# Mutating a minibinder against a Streptomyces carrier domain-containing protein

Target sequence: MEQVRSWLLARNPEVTAIGWDEDLIDSRLIDSLDFPQLLLLLEELAGHELELTAENVVGFRTLRGIRDTVLADTLGTDAVSHE

Starting binder sequence: KKKSFEERKREVEKLAELWPEIEKRLDEEGAAFNIELVLEAIEELAKKTGNPTAAAFVLWIYVMRRAPKEKHEEYTKEIEDVLEKLKQ

Folding the sequences together gives this model.
Amino acid sequence: MEQVRSWLLARNPEVTAIGWDEDLIDSRLIDSLDFPQLLLLLEELAGHELELTAENVVGFRTLRGIRDTVLADTLGTDAVSHE
Amino acid sequence: KKKSFEERKREVEKLAELWPEIEKRLDEEGAAFNIELVLEAIEELAKKTGNPTAAAFVLWIYVMRRAPKEKHEEYTKEIEDVLEKLKQ
Repeated sequence: MEQVRSWLLARNPEVTAIGWDEDLIDSRLIDSLDFPQLLLLLEELAGHELELTAENVVGFRTLRGIRDTVLADTLGTDAVSHE
Repeated sequence: KKKSFEERKREVEKLAELWPEIEKRLDEEGAAFNIELVLEAIEELAKKTGNPTAAAFVLWIYVMRRAPKEKHEEYTKEIEDVLEKLKQ
């Protein structure tokens, strides 16, 4: 997830921090053109193609939802780290 | 559908080239209030890029930023349905 946060910060230079539950679309941290590139990054991190479903698209509005989608695909969910 | 990362990157780059004119057209036509225009744009981008998933996500974000929140669930469902048809 650090890679996703760093990618968003690099594209939004006036932003210094992004909350786990901040709406990335309403805050304008991502736009329509940013998402295809974000999707490529997420699929590389997950090691496979991601499916577009109603559940997945809702999750892609926040860093927490993106993390949960990627972690659910990689292996078991170990909640040892937060923030 | 086992494309290489570089093939998918090329498809995304093509989508980025096509998107500015499509976005302008959608804005001018009022697509935030007409989901059928959005679905048509998804099909167009999917055909021209070969990547229906990226096309659907691009239009999903377009809709989420512009359409009324009470429409978001309905429009997400319609976009998902078109994507499933395009992946066949």

The target is a carrier domain-containing protein from Streptomyces, possibly just one domain of it. The site is largely helical, with a hydrophobic surface that includes Ile25, Phe35, Pro36, Leu40, Leu52 and Val57. Polar target residues include Asp31, Ser32, Glu43, Glu49 and Arg61.

All structures and binding outcomes here are computed predictions, not measurements. Each variant mutates the template, the best version of the 88-residue binder so far, and replaces it only by ranking higher.

## Phenylalanine 57 to leucine

Binder Phe57, in helix 3, rests against target Phe35, Leu52, Val57 and Phe60. With leucine, predicted binding is unchanged. The smaller side chain retains target Phe35 and Val57, suggesting that the ring is dispensable.

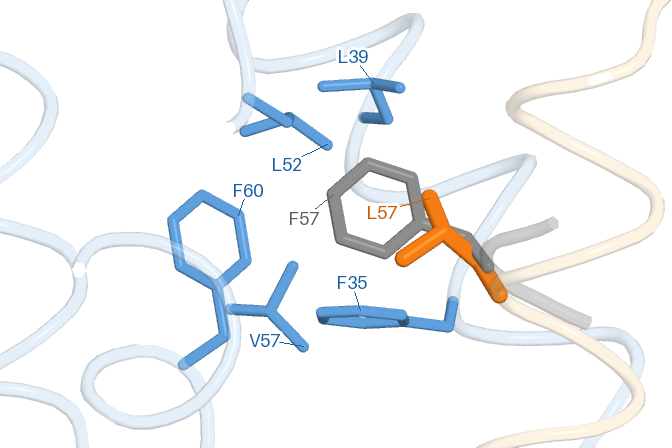
Phenylalanine 57 to leucine, with the old side chain gray, the new one orange, and target Phe35, Leu39, Leu52, Val57 and Phe60 blue. Only one of the repeated predictions is pictured each time, with dashes for its possible hydrogen bonds; some don't hold up in repeat predictions, and the text doesn't count them.

## Lysine 3 to tyrosine and phenylalanine 57 to asparagine

Lys3, in the binder's opening loop, grazes target Glu49, while Phe57 occupies the hydrophobic patch just described. The pair ranks level with the template. Tyr3 lies against target Glu43 and Gly47 through Glu49, and Asn57 keeps target Phe35 and Val57. The mutations may each be neutral, or may offset each other.

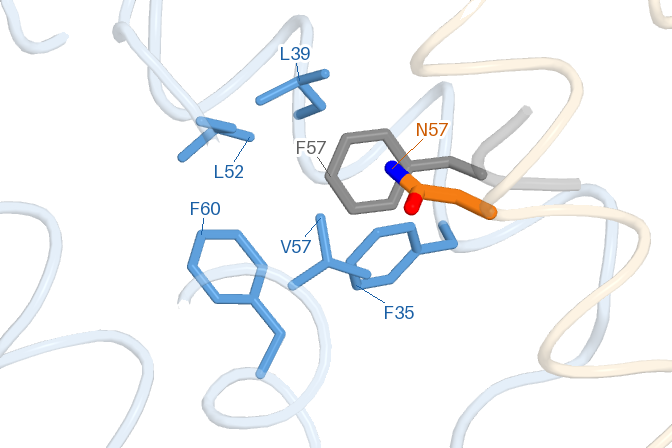
Phenylalanine 57 to asparagine, near target Phe35, Leu52 and Val57.

## Lysine 9 to tyrosine and tyrosine 62 to asparagine

Binder Lys9, in helix 1, touches target Leu40, and Tyr62, in helix 3, has a backbone hydrogen bond with target Ser32. Predicted binding holds steady. Tyr9 still meets Leu40, while Asn62 only brushes Ser32, so that bond appears inessential.

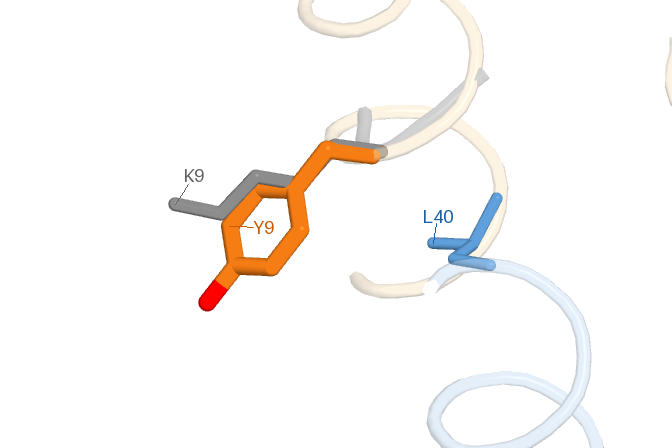
Lysine 9 to tyrosine, beside target Leu40.

## Threonine 53 to valine

Thr53, in binder helix 3, has no lasting target contact. Valine leaves the ranking as it was. Trading a hydroxyl for a methyl adds contact with target Leu52, apparently too little to matter.

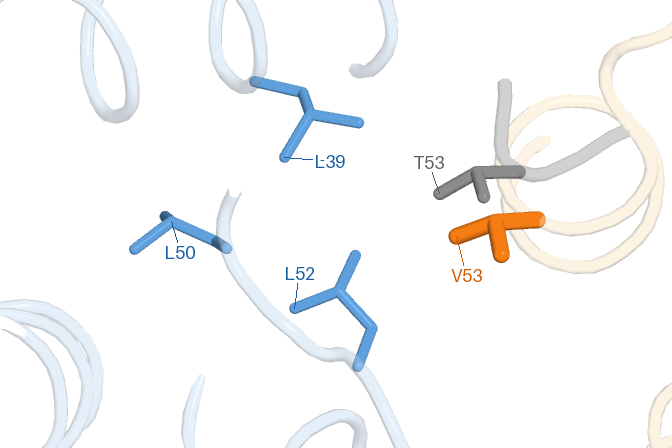
Threonine 53 to valine, near target Leu39, Leu50 and Leu52.

## Phenylalanine 57 to leucine and glutamate 80 to phenylalanine

Binder Phe57 sits on the patch around target Phe35, and Glu80, in helix 4, touches target Ala54. Predicted binding is improved, and this variant becomes the template.

Phe80 covers target Leu52, Thr53, Ala54 and Val57, while Leu57 settles against target Phe35, Pro36, Leu39 and Leu52. Because Leu57 alone made no difference, the gain points to Phe80, by itself or in partnership with the leucine. A ring probably suits this mostly nonpolar surface better than a carboxylate, which is costly to remove from water.

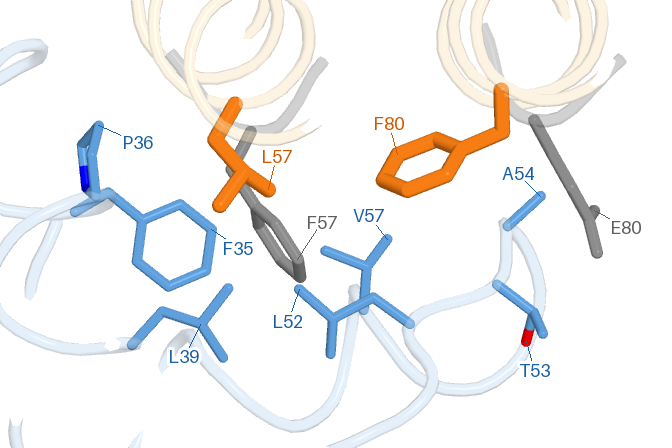
Phenylalanine 57 to leucine and glutamate 80 to phenylalanine, with target Phe35, Pro36, Leu52, Ala54 and Val57.

## Lysine 2 to leucine

Binder Lys2, in the opening loop, skims target Glu49. The variant ranks about the same. Leucine is just as loosely engaged, so its hydrophobicity seems to go unused.

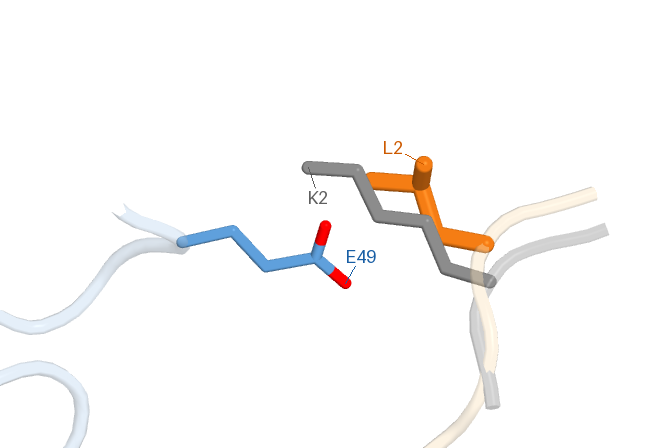
Lysine 2 to leucine, near target Glu49.

## Tyrosine 62 to glutamine

Binder Tyr62 has its backbone hydrogen bond with target Ser32. Glutamine brings no change in predicted binding. It also bonds to Ser32, plausibly an even exchange, and the ring again looks unnecessary.

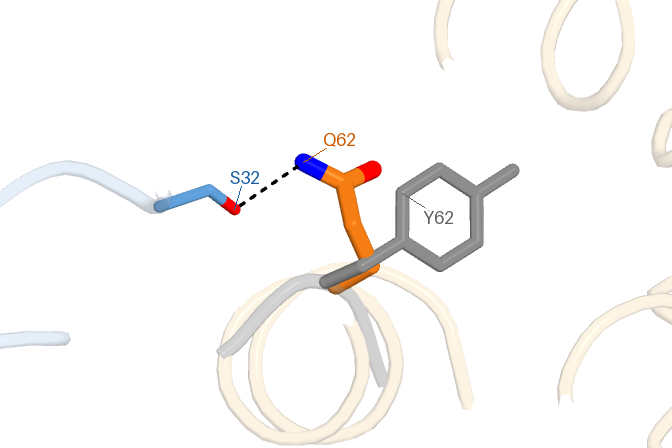
Tyrosine 62 to glutamine, beside target Ser32.

## Lysine 1 to serine

The binder's first residue makes no consistent contact with the target. Serine ranks higher and is carried forward. It makes no steady contact either, so the interface offers no explanation.

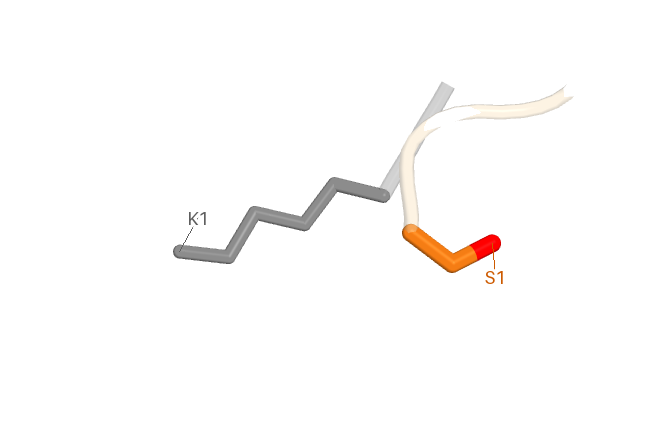
Lysine 1 to serine, with no target residue close enough to draw.

## Valine 12 to leucine and alanine 16 to lysine

In binder helix 1, Val12 meets target Pro36 and Leu40, and Ala16 meets target Leu33. Predicted binding is unaffected. Both replacements keep those partners, and Leu12 adds target Gln37. There seems to be room for these larger side chains, but little reward.

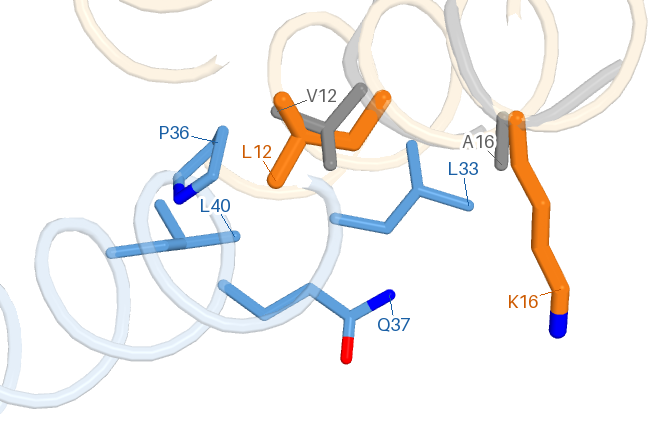
Valine 12 to leucine and alanine 16 to lysine, with target Leu33, Pro36, Gln37 and Leu40.

## Lysine 2 to glycine

In the current template, Lys2 has no stable partner on the target. Glycine improves predicted binding and joins the template. It hardly touches target Glu49, but neighbouring Ser1 now hydrogen-bonds to that residue. Glycine's backbone freedom, which lysine and leucine lack, may let the terminus turn toward it.

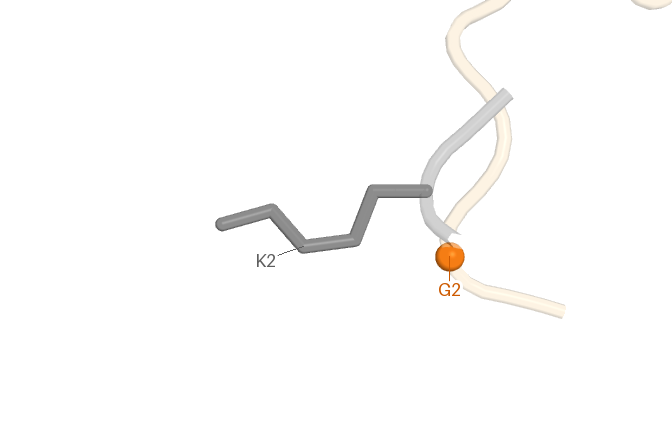
Lysine 2 to glycine, with no target residue close enough to show.

## Glycine 2 to lysine and lysine 3 to tyrosine

Binder Gly2 and Lys3 both lightly touch target Glu49. This variant ranks lower. Neither replacement holds a contact, and binder Ser1 loses its bond to Glu49. Undoing the glycine is the likely cause, though Tyr3 may contribute.

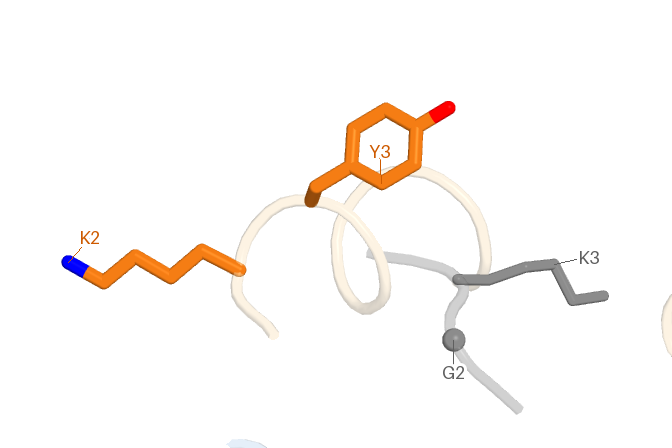
Glycine 2 to lysine and lysine 3 to tyrosine, with the old binder overlaid on the new pose and no target residue near enough to draw.

## Tryptophan 60 to methionine

Trp60, in binder helix 3, spans target Ile25, Phe35 and Val57. Predicted binding is reduced with methionine. It keeps the latter two contacts but loses Ile25, suggesting that a slender chain cannot cover this patch as a broad ring does.

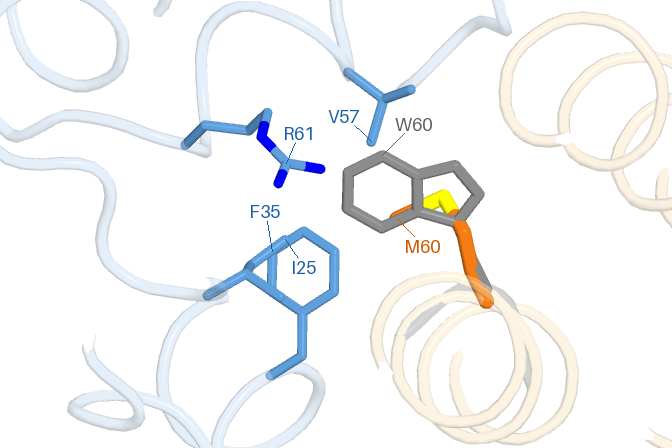
Tryptophan 60 to methionine, among target Ile25, Phe35, Val57 and Arg61.

## Valine 12 to methionine

Binder Val12 lies against target Pro36 and Leu40. The mutation lowers the ranking. Met12 retains only Pro36. Since leucine kept both and was tolerated, branched shape may matter more here than small size.

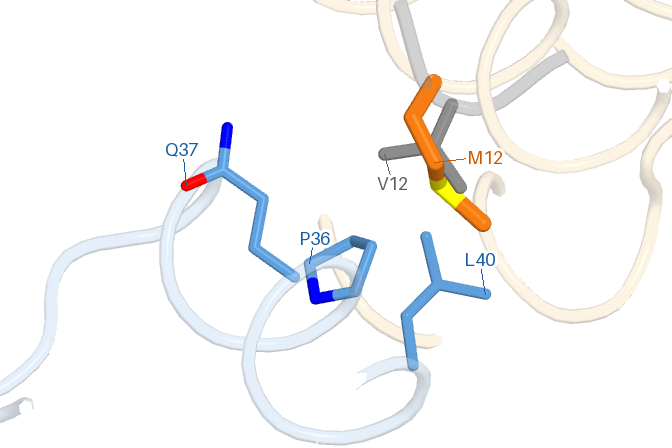
Valine 12 to methionine, near target Pro36, Gln37 and Leu40.

## Glutamate 29 to alanine and phenylalanine 80 to isoleucine

Glu29, in binder helix 1, has no regular target contact, whereas Phe80 covers target Leu52 through Ala54 and Val57. Together the mutations reduce predicted binding. Ala29 stays unengaged, and Ile80 reaches only target Thr53 and Ala54. Lost coverage at position 80 is the likelier cause, although the two were not tested separately.

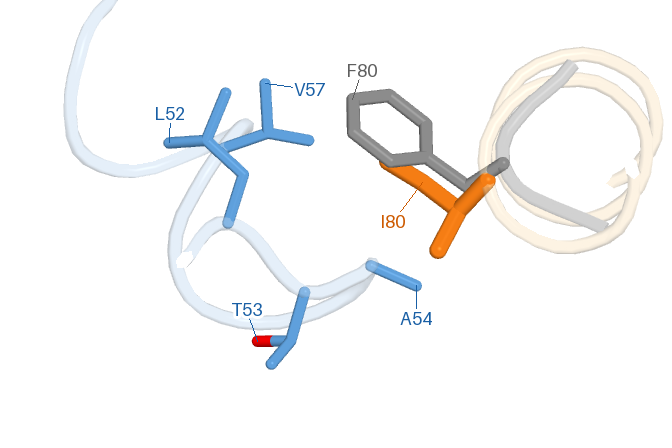
Phenylalanine 80 to isoleucine, with target Leu52, Thr53, Ala54 and Val57.

## Leucine 83 to methionine

Leu83, in binder helix 4, just reaches target Leu52. The ranking stays put. Methionine makes the same marginal contact, as might be expected at the rim of an interface.

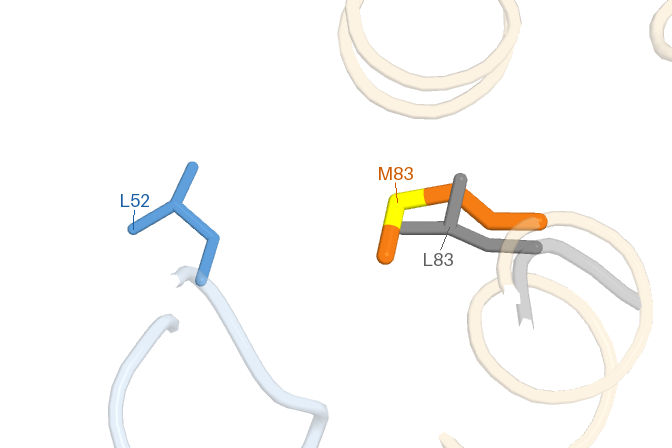
Leucine 83 to methionine, near target Leu52.

## Tryptophan 60 to tyrosine and isoleucine 61 to asparagine

In binder helix 3, Trp60 contacts target Ile25, Phe35 and Val57, and Ile61 contacts target Ile25, Asp31, Ser32 and Phe35. Predicted binding is greatly improved, and both mutations are kept.

Tyr60 preserves the ring's contacts and adds packing and a hydrogen bond with target Arg61. Asn61 gives up target Phe35 but hydrogen-bonds to target Ser32 and the Asp31 backbone, while binder Tyr62 loses its bond to Ser32. The pair probably satisfies polar groups while keeping the hydrophobic patch covered. Neither mutation was tried alone, so their shares are unknown.

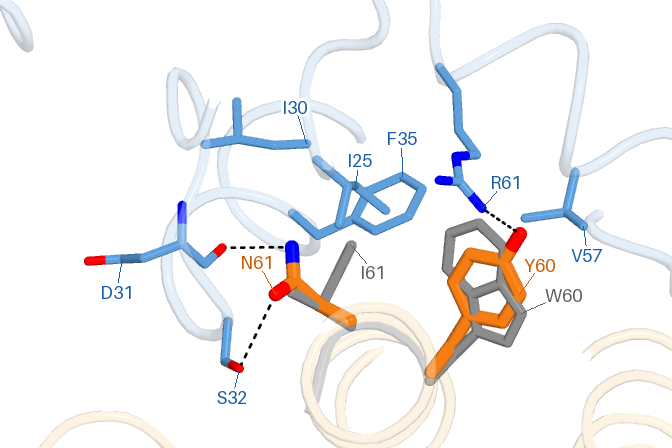
Tryptophan 60 to tyrosine and isoleucine 61 to asparagine, with target Ile25, Asp31, Ser32, Phe35 and Arg61.

## The highest-ranked design

Final binder sequence: SGKSFEERKREVEKLAELWPEIEKRLDEEGAAFNIELVLEAIEELAKKTGNPTAAALVLYNYVMRRAPKEKHEEYTKEIFDVLEKLKQ

This binder differs from the start by Ser1, Gly2, Leu57, Tyr60, Asn61 and Phe80. It ranks far higher, and its interface is predicted with confidence.

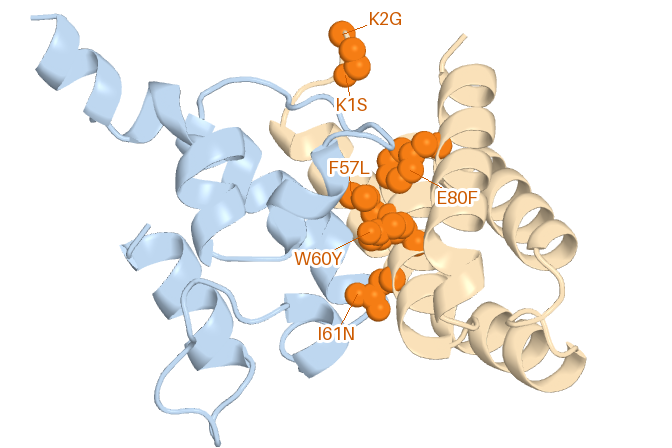
The final complex, with the target pale blue, the binder pale orange and the mutated side chains as orange spheres.

## What this target wants from a binder

The predictions favor a hydrophobic center bordered by hydrogen bonds. Binder positions 60 and 80 do best with aromatic rings, the first over target Ile25, Phe35 and Val57, the second along the target's Leu52 to Ala54 loop. The preferred combination pairs Tyr60 with Asn61, engaging target Arg61, Asp31 and Ser32.

Binder position 12 suits valine or leucine against target Pro36 and Leu40, and a flexible Ser1 and Gly2 terminus is favored near target Glu49. Positions 57 and 62 are more forgiving. Binder Arg8 forms salt bridges with target Glu43 and Glu49, and binder Trp19 and Val58 sit against target Ser32, but these three were never varied.

The predictions argue against methionine at binder position 12 or 60. Less certainly, since each came with a second mutation, they also disfavor isoleucine at 80 and a return to lysine at 2.